Our target is a bacterial orotidine 5'-phosphate decarboxylase: MLDPRDRLIVGLDLPARAAAEELVANLGDAVGIYKIGMQLTFSGGFGLVRDLTDAGKSVFLDMKLLDIPNTVAGAVEAIAATGADFTTIHAYPQAMRAAVSARGDSGLKLLGVTVLTSLDDGDLSEAGYQGDLRDLVLRRAEQAAEIGMDGLICSPKEVAAIRAAVGDALELITPGIRPAGSDAGDQKRAATPSTAIRDGADRVVVARPITRAENPRAVAEAIVEEIGTAA

Our starting binder is a nanobody, numbered sequentially along its chain: QVQLQESGGGLVQAGGSLRLSCAASGRTSDTIPMGWFRQAPGTEREFVAAIFVNGDIQYYADSVKGRFTISIDKAKNTVYLQMNSLKPEDTAVYYCAALVVEDGGELVSYWGQGTQVTVSS

Predicted starting complex, target first:
């Protein structure tokens, strides 16, 4: 059972390494897990990965790997060597098998990315339609569990179905989460930390609501408290 | 070990189009993604787009989605950025970047020298 603090991942969707380092210092011990995306990875994010892990933080390096098996394997080995705790692989069996084999004993957790996590809200909302795409996502989730992946990235709208399909075999991590407590009515439809956890997510990723807040630490602490009460 | 050379920048009116090219040379066989960044005067270098060479998976910054398209010609080791519906705020030096797995398992980023794009109102 995860401590509420370990259920929050802060996405460093920031233009520069210096800005990311400043935010991490500001958040201090309120946040233990950070996601580094494509922008910071290209900007020398492996150095940032090592600095964060040396400071006792866990790092989710969001690489979204999809390539031929040897290239996936080489990337996974390089990522594991940085000390990162998680990385992402597109949930195609060939790529997932290569990643699991290359990960070896490193402790790096491998997260699958399914087709629904790449769709925007408009596509999912418009349809109410869940035919072939939903079946594909569930099939990929089952394949990830069989192959030995550690988890999946799941949108708020799919997490309950995936949990039902895979049980406890995979960690489910849900991006696109916004905290409760806006005065505006437009947030009543937003996925919140507590709804994601109740629907079966193990962890949530929050980026802009924290990175752009006037007081990022206070927002992060409030989110952790919300997660703790949702259990 | 990897050299990147950008080209195709220039002056264009708002609403116009440009196509940037990034030719990669050297040891490119272990390149994972390639991408484009830009930097306007007085700002930090910011992500624009990236592409995984063998998977043809593309990522875009929100500010350019729907207007820019990244692509690759694997035979020429050249990545392209097609920029449509250009706005004055797209004015910047555009840099090509590549992530490469080096001998010994290090993942290293390589950068070009940049090409200027200027969008006049």
């Amino acid at each position: 059972m995860l401590d509420p603090r370990d259920r929050l991942i802060v996405g460093l969707d920031l233009p520069a390494r210096a800005a990311a380092e400043e935010l991490v210092a500001n958040l201090g011990d309120a946040v233990g897990i950070y996601k580094i995306g494509m922008q910071l990875t290209f900007s020398g994010g492996f150095g940032l990965v090592r600095d964060l892990t040396d400071a006792g933080k866990s790092v989710f390096l969001d690489m979204k790997l999809l390539d031929i098996p040897n290239t996936v394997a080489g990337a996974v080995e390089a990522i594991a060597a940085t000390g990162a705790d998680f990385t992402t692989i597109h949930a195609y069996p060939q790529a997932m098998r290569a990643a699991v084999s290359a990960r070896g004993d490193s402790g790096l957790k491998l997260l699958g990315v399914t087709v629904l996590t790449s769709l925007d809200d408009g596509d999912l909302s418009e349809a109410g339609y869940q035919g072939d795409l939903r079946d594909l996502v569930l099939r990929r989730a089952e394949q990830a569990a069989e192959i030995g992946m550690d988890g999946l990235i799941c949108s708020p709208k799919e997490v309950a179905a995936i949990r039902a399909a895979v049980g406890d075999a995979l960690e489910l991590i849900t991006p696109g989460i916004r905290p409760a407590g806006s005065d505006a009515g437009d947030q009543k439809r937003a996925a919140t930390p507590s709804t994601a956890i109740r629907d079966g997510a193990d962890r949530v990723v929050v980026a802009r609501p924290i990175t752009r807040a006037e007081n990022p630490r206070a927002v992060a602490e409030a989110i952790v408290e919300e997660i703790g009460t949702a259990a | 070990q990897v050299q990147l050379q950008e080209s195709g920048g220039g002056l264009v009116q708002a609403g116009g189009s440009l196509r940037l090219s990034c030719a990669a040379s050297g040891r490119t066989s272990d390149t994972i993604p390639m991408g484009w960044f830009r930097q306007a005067p007085g700002t930090e270098r910011e992500f624009v787009a990236a592409i995984f060479v063998n998977g043809d998976i593309q990522y875009y910054a929100d500010s350019v989605k729907g207007r820019f398209t990244i692509s690759i010609d694997k035979a020429k080791n050249t990545v392209y950025l097609q920029m449509n519906s250009l706005k004055p705020e797209d004015t910047a030096v555009y840099y090509c970047a590549a992530l490469v797995v080096e001998d010994g398992g290090e993942l290293v980023s390589y950068w070009g020298q940049g090409t200027q794009v200027t969008v006049s109102s």

Every structure and outcome here comes from computation, and none has been measured in an experiment.

## Mutant 1: A97W

Let's begin in the binder's CDR3, where A97 rests against the target's F42, and swap its methyl group for tryptophan. If A97W is tested, it is predicted to come out far behind the parent sequence, meaning our best design so far. The mutant has no reliable placement on the target, probably because there is no room for such a large side chain. We keep alanine.

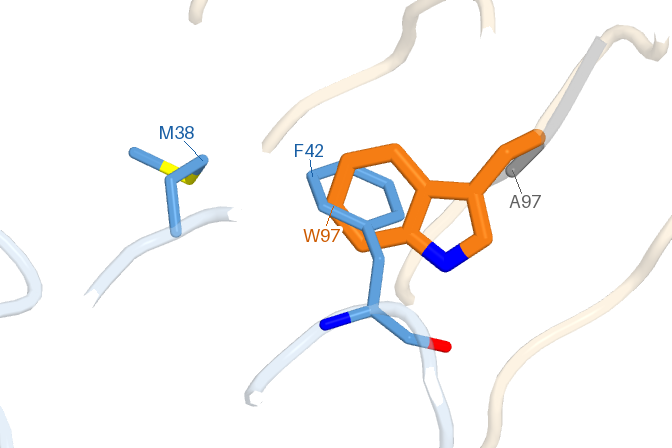
A97W laid onto the parent's pose, with the old side chain gray, the new one orange, and target residues M38 and F42 blue. Each close-up shows one of several predicted models, with close polar atoms joined by dashes; some don't hold up in repeat predictions, and the text doesn't count them.

## Mutant 2: Y59D

In CDR2, Y59 lies against the target's M38 and K64. Once Y59D is made, the predicted interaction is strengthened. Aspartate only grazes those residues, while the binder's F47 gains a backbone hydrogen bond to target Q39. A negative charge may suit the nearby lysine better than a ring does. Y59D joins the parent sequence.

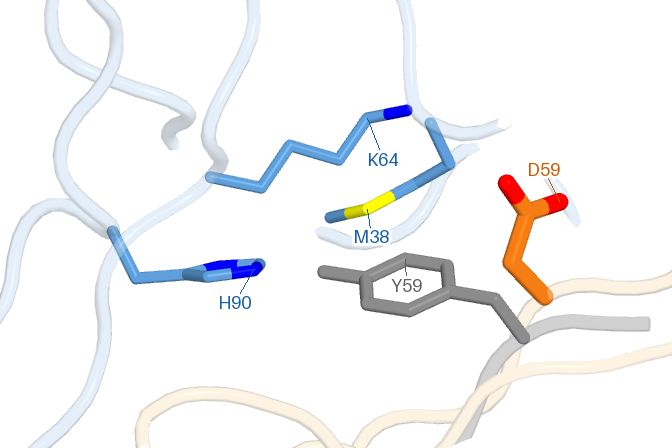
Y59D beside target residues M38, K64 and H90.

## Mutant 3: L99F

Back in CDR3, L99 touches the target's F42. What happens if we offer that ring another ring? L99F appears to impair predicted binding severely, and no convincing complex emerges. Phenylalanine preserves the hydrophobic character, so its bulk and rigidity are the likely trouble. Leucine stays.

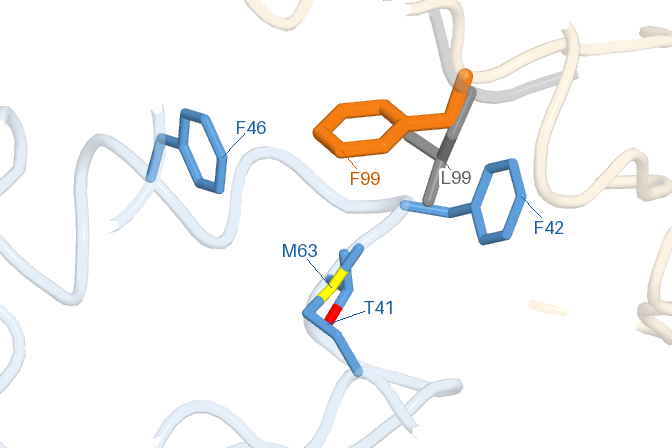
L99F among target residues T41, F42, F46 and M63.

## Mutant 4: L99H

The same leucine, next to target F42, now becomes histidine, whose ring is smaller and more polar than phenylalanine's. This mutant is expected to associate far less readily than the parent sequence. Again, its position on the target is uncertain. A flat ring may fit poorly here, and burying polar nitrogens could add to the cost. We set it aside.

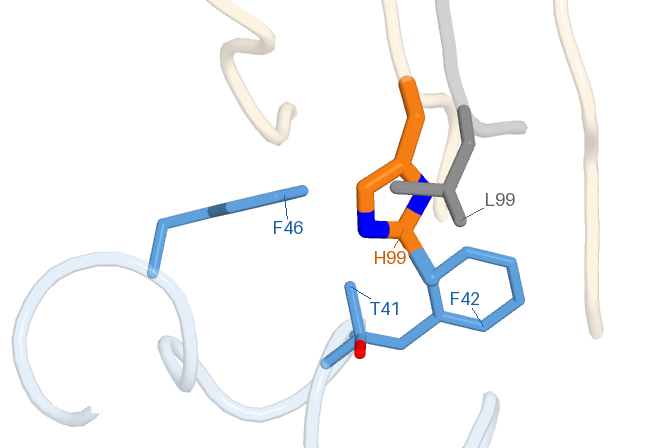
L99H with target residues T41, F42 and F46.

## Mutant 5: P33N

The target's F42 also meets P33 in the binder's CDR1, which we change to asparagine. Computationally, the binder carrying P33N binds very unfavorably compared with the parent sequence. We get no trustworthy bound arrangement. Proline offers a compact nonpolar surface and restrains the backbone, and losing either could matter. We keep it.

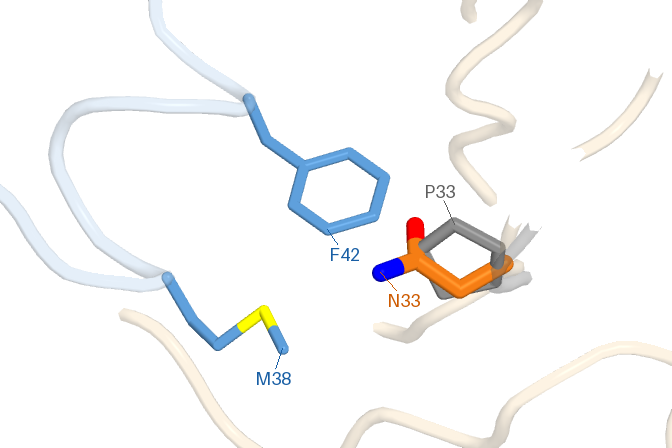
P33N near target residues M38 and F42.

## Mutant 6: P33F

Now take that proline, still against target F42, and make it phenylalanine. If P33F is tested, we expect it to finish behind the parent sequence.

The new ring actually reaches further, touching the target's M38, F42, M63 and L65. But the binder's F52 gives up target M38 and K64 for L66 and D67. The added bulk seems to displace a useful neighbor, so a wider reach need not help. Proline remains.

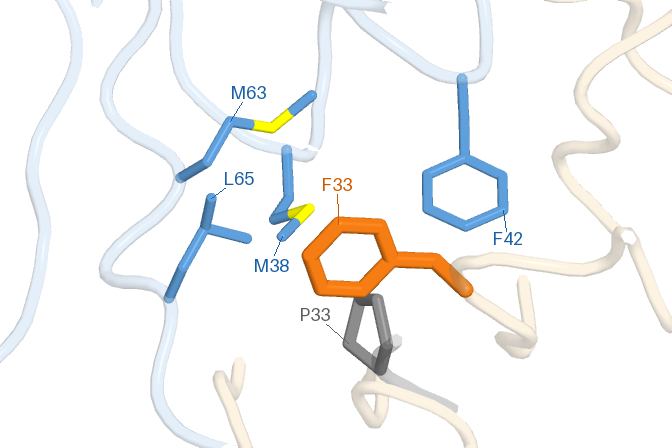
P33F among target residues M38, F42, M63 and L65.

## Mutant 7: F52Y

Let's turn to F52 itself, in CDR2, where it sits against the target's M38 and K64. Tyrosine adds just a hydroxyl. With F52Y in place, the modelled interaction is strengthened.

The ring keeps its contacts, and the residue now forms a hydrogen bond to the backbone of target M63. Elsewhere, the binder's L107 picks up target G45. The likely benefit is a polar anchor added without sacrificing packing. We carry F52Y forward alongside Y59D.

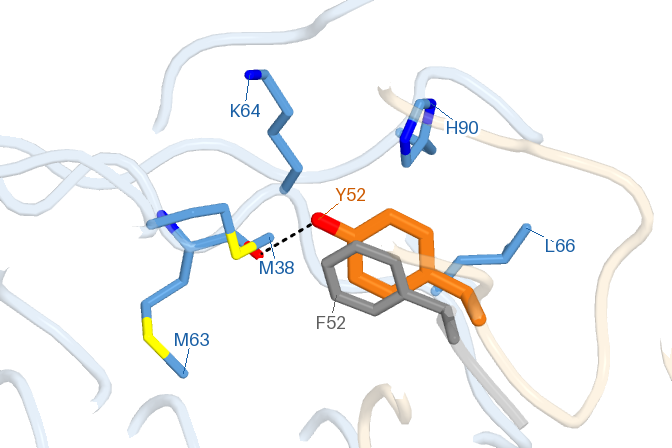
F52Y with target residues M38, M63, K64, L66 and H90.

## Mutant 8: I32A

In CDR1, I32 leans on the target's L65, and we trim it to alanine. In the prediction, I32A appears to impair binding. Alanine makes no lasting contact with the target, presumably because it is too short to reach that hydrophobic surface. We retain isoleucine.

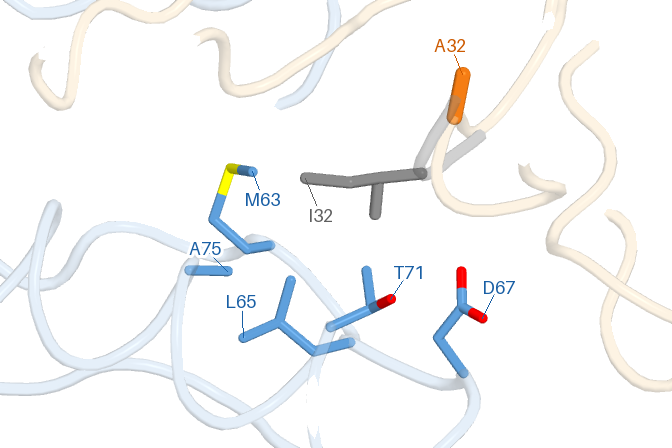
I32A near target residues L65, T71 and A75.

## Mutant 9: V101L

V101, in CDR3, touches A75 on a target helix. Leucine extends the side chain by a carbon. The V101L mutant is predicted to associate more readily than the parent sequence.

L101 settles on target G74, where the absence of a side chain may leave room for it. The binder's I32, A50 and L99 also gain contacts with target T71, M38 and F46, respectively, while its L107 leaves target G45. Some of the benefit may come from this wider adjustment. V101L enters the parent sequence.

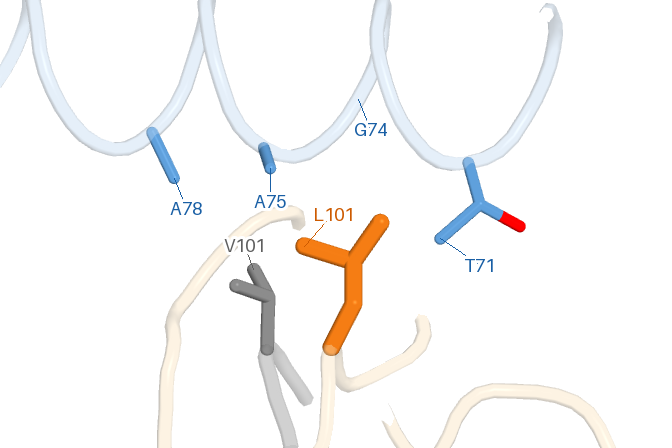
V101L beside target residues T71, G74, A75 and A78.

## Mutant 10: L99I

The binder's L99 now contacts the target's F42, F46 and M63. Isoleucine has the same size but branches closer to the backbone. Computationally, the L99I mutant binds favorably compared with the parent sequence.

I99 keeps target F42 and F46 and trades M63 for T41. The binder's L107 gains target I79, while its S109 loses some packing against target F42. With size unchanged, a better match in shape is the plausible explanation. We adopt L99I.

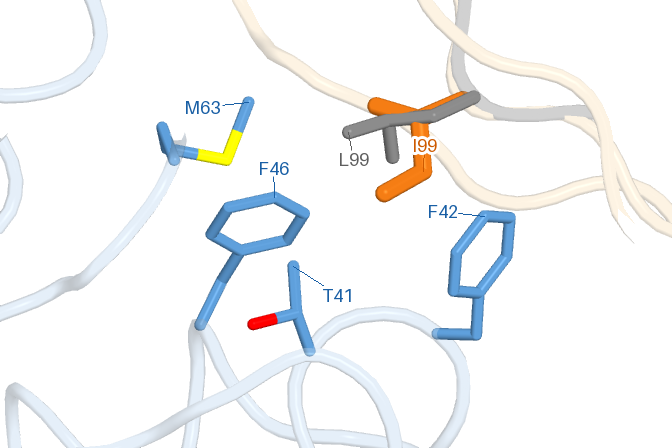
L99I among target residues T41, F42, F46 and M63.

## Mutant 11: Y52L

At this point the binder's Y52 lies against target M38, K64 and L66, with hydrogen bonds to the backbone of target M63 and K64. Once we make it leucine, the predicted interaction is undermined.

Leucine only brushes this patch, and its side chain cannot form hydrogen bonds, which probably explains the decline. In the binder's framework, F37 and R45 also lose their contacts with target Q39, and E44 leaves target P15. Tyrosine stays.

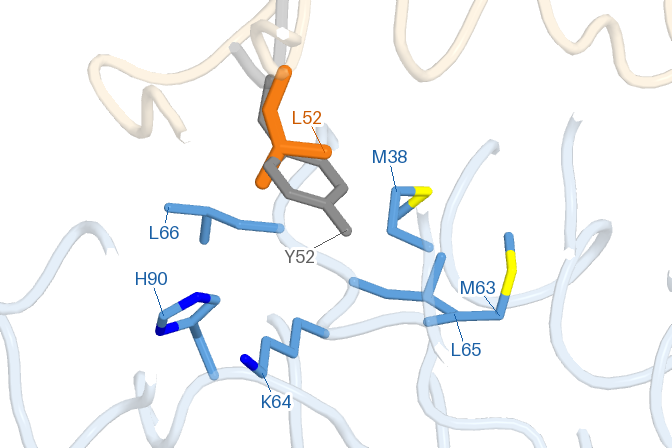
Y52L with target residues M38, M63, K64, L66 and H90.

## Mutant 12: E106D

E106, in CDR3, makes only glancing contact with the target's A78. Aspartate keeps the charge on a shorter side chain. E106D appears to impair computed binding greatly.

D106 has no persistent target contact, but losing so light a touch doesn't explain so large an effect. In the starting design, E106 forms a salt bridge with target R50, so reach might matter, though that is speculation. We keep glutamate.

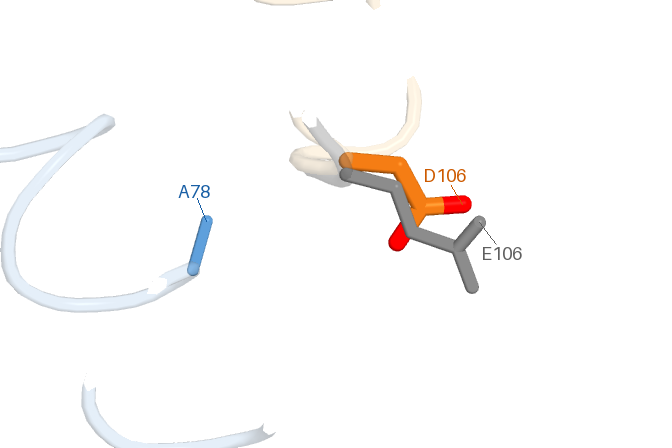
E106D near target residue A78.

## Mutant 13: Y52F

We return to the binder's Y52, with its ring on target M38, K64 and L66 and its hydrogen bonds to the target backbone, and remove the hydroxyl. The Y52F mutant is expected to associate far less readily than the parent sequence.

Phenylalanine touches target M38, M63 and K64, but the hydrogen bonds are gone, which supports a role for the hydroxyl. The contacts don't explain why this costs more than leucine does. We stay with tyrosine.

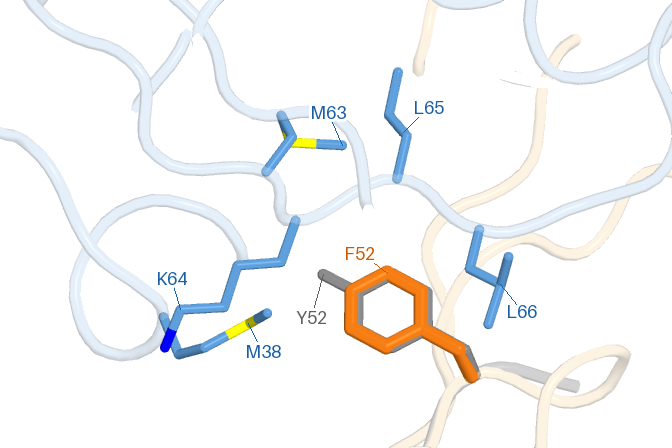
Y52F beside target residues M38, M63, K64, L65 and L66.

## Mutant 14: I99V

The binder's I99 nestles against target T41, F42 and F46. Valine keeps the branching pattern with one carbon fewer. Computationally, I99V binds much less favorably than the parent sequence.

Valine still meets target F42 and F46 but misses T41. The binder's A50 gains target F42, while its F37 and R45 lose target Q39 and its E44 loses target P15. Underfilling this spot may change how the whole nanobody sits. Isoleucine remains.

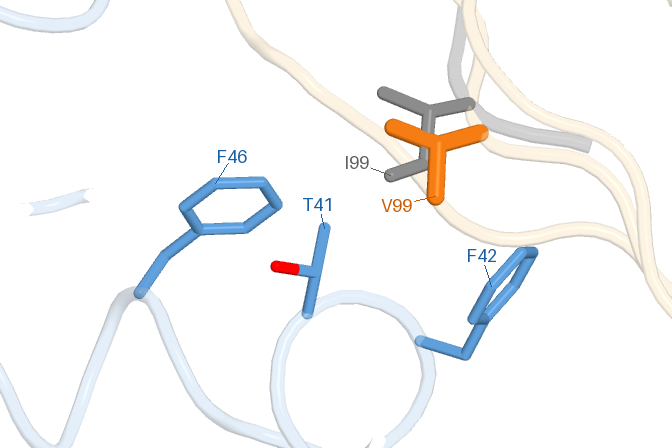
I99V with target residues T41, F42 and F46.

## Mutant 15: S109G

S109, in CDR3, forms a hydrogen bond to the backbone of target F42. Glycine removes its side chain. If S109G is tested, the prediction puts it far behind the parent sequence.

G109 has no stable contact with the target, although the binder's L101 gains target A75. The missing hydrogen bond and a floppier loop could both contribute. We keep serine.

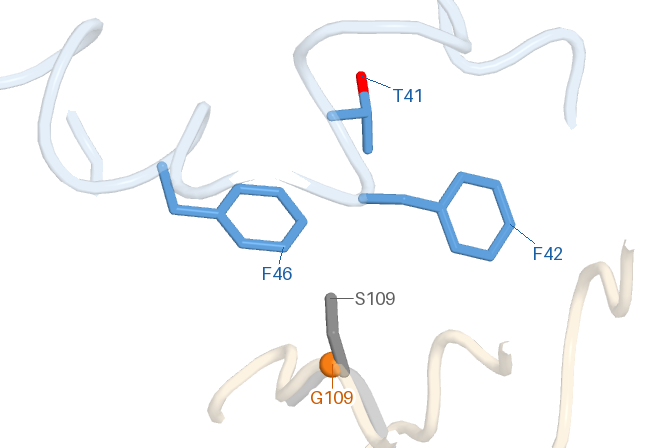
S109G near target residues T41, F42 and F46.

## Mutant 16: I99Y

Now the binder's I99, in contact with target T41, F42 and F46, becomes tyrosine. Once this mutation is made, the modelled interaction is badly undermined. No dependable binding arrangement emerges, just as with phenylalanine and histidine, suggesting that this space does not accommodate rings. The parent sequence is unchanged.

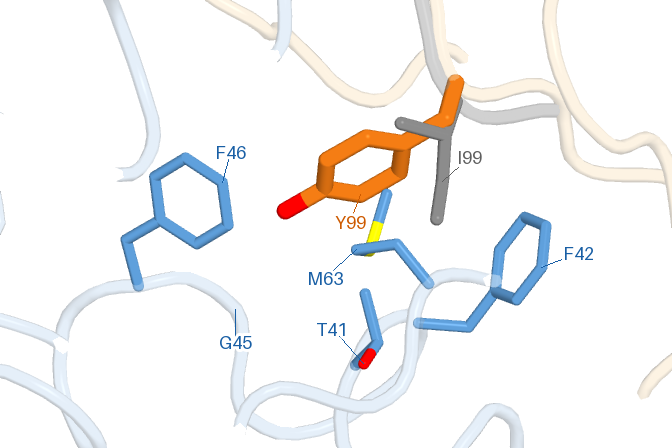
I99Y among target residues T41, F42, G45, F46 and M63.

## Mutant 17: N54D

In CDR2, N54 rests against the target's D67 and forms a hydrogen bond with it. Aspartate has nearly the same shape but is negatively charged. N54D appears to impair predicted binding sharply.

A hydrogen bond donor gives way to a like charge beside target D67, so repulsion is the likely cause. The binder's E44 also loses target P15, and its R45 and F47 lose their backbone hydrogen bonds to target Q39. We keep asparagine.

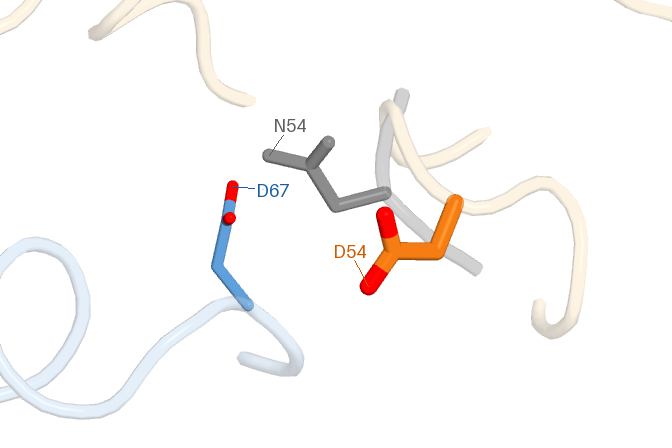
N54D beside target residue D67.

## What this target wants

Our best design carries F52Y+Y59D+L99I+V101L and is predicted, with a confidently modelled interface, to bind far better than the starting nanobody.

Here is its sequence: QVQLQESGGGLVQAGGSLRLSCAASGRTSDTIPMGWFRQAPGTEREFVAAIYVNGDIQDYADSVKGRFTISIDKAKNTVYLQMNSLKPEDTAVYYCAAIVLEDGGELVSYWGQGTQVTVSS

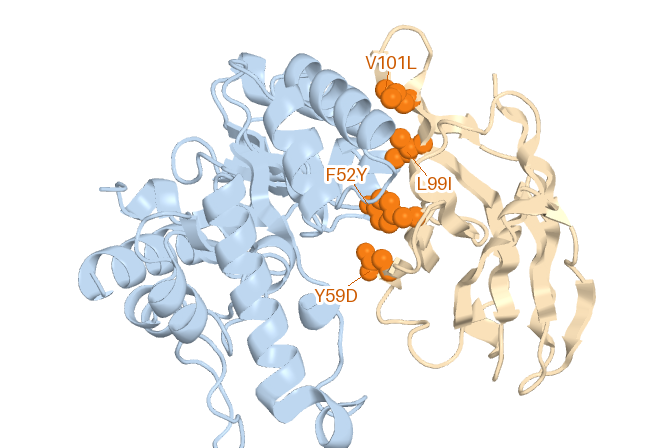
The whole final complex, with the target pale blue, the binder pale orange, and the side chains of F52Y+Y59D+L99I+V101L as orange spheres.

So what do the predictions favor? First, they favor a close fit around the target's F42, supplied by the binder's P33, F37, A97, I99 and W111. Keep proline at 33 and a small side chain at 97. At 99, isoleucine does best, ahead of leucine, while valine and every ring we try fare poorly. Nearby, the binder's I32, L101 and L107 offer nonpolar side chains long enough to reach the target's helical surface from T71 to I79.

Second, they favor well-matched polar partners. The binder's Y52 and S109 form hydrogen bonds to the target backbone, and its neutral N54 pairs with target D67. In the final complex, the binder's D59 and D62 form salt bridges with target K64 and R208, respectively, while framework residues F37, R45 and F47 hold target Q39. Glutamate is preferred over aspartate at binder position 106, for reasons that remain unclear.

Finally, the predictions argue against crowding the target's F42, placing a negative charge beside its D67, or removing the binder hydroxyls that reach its backbone.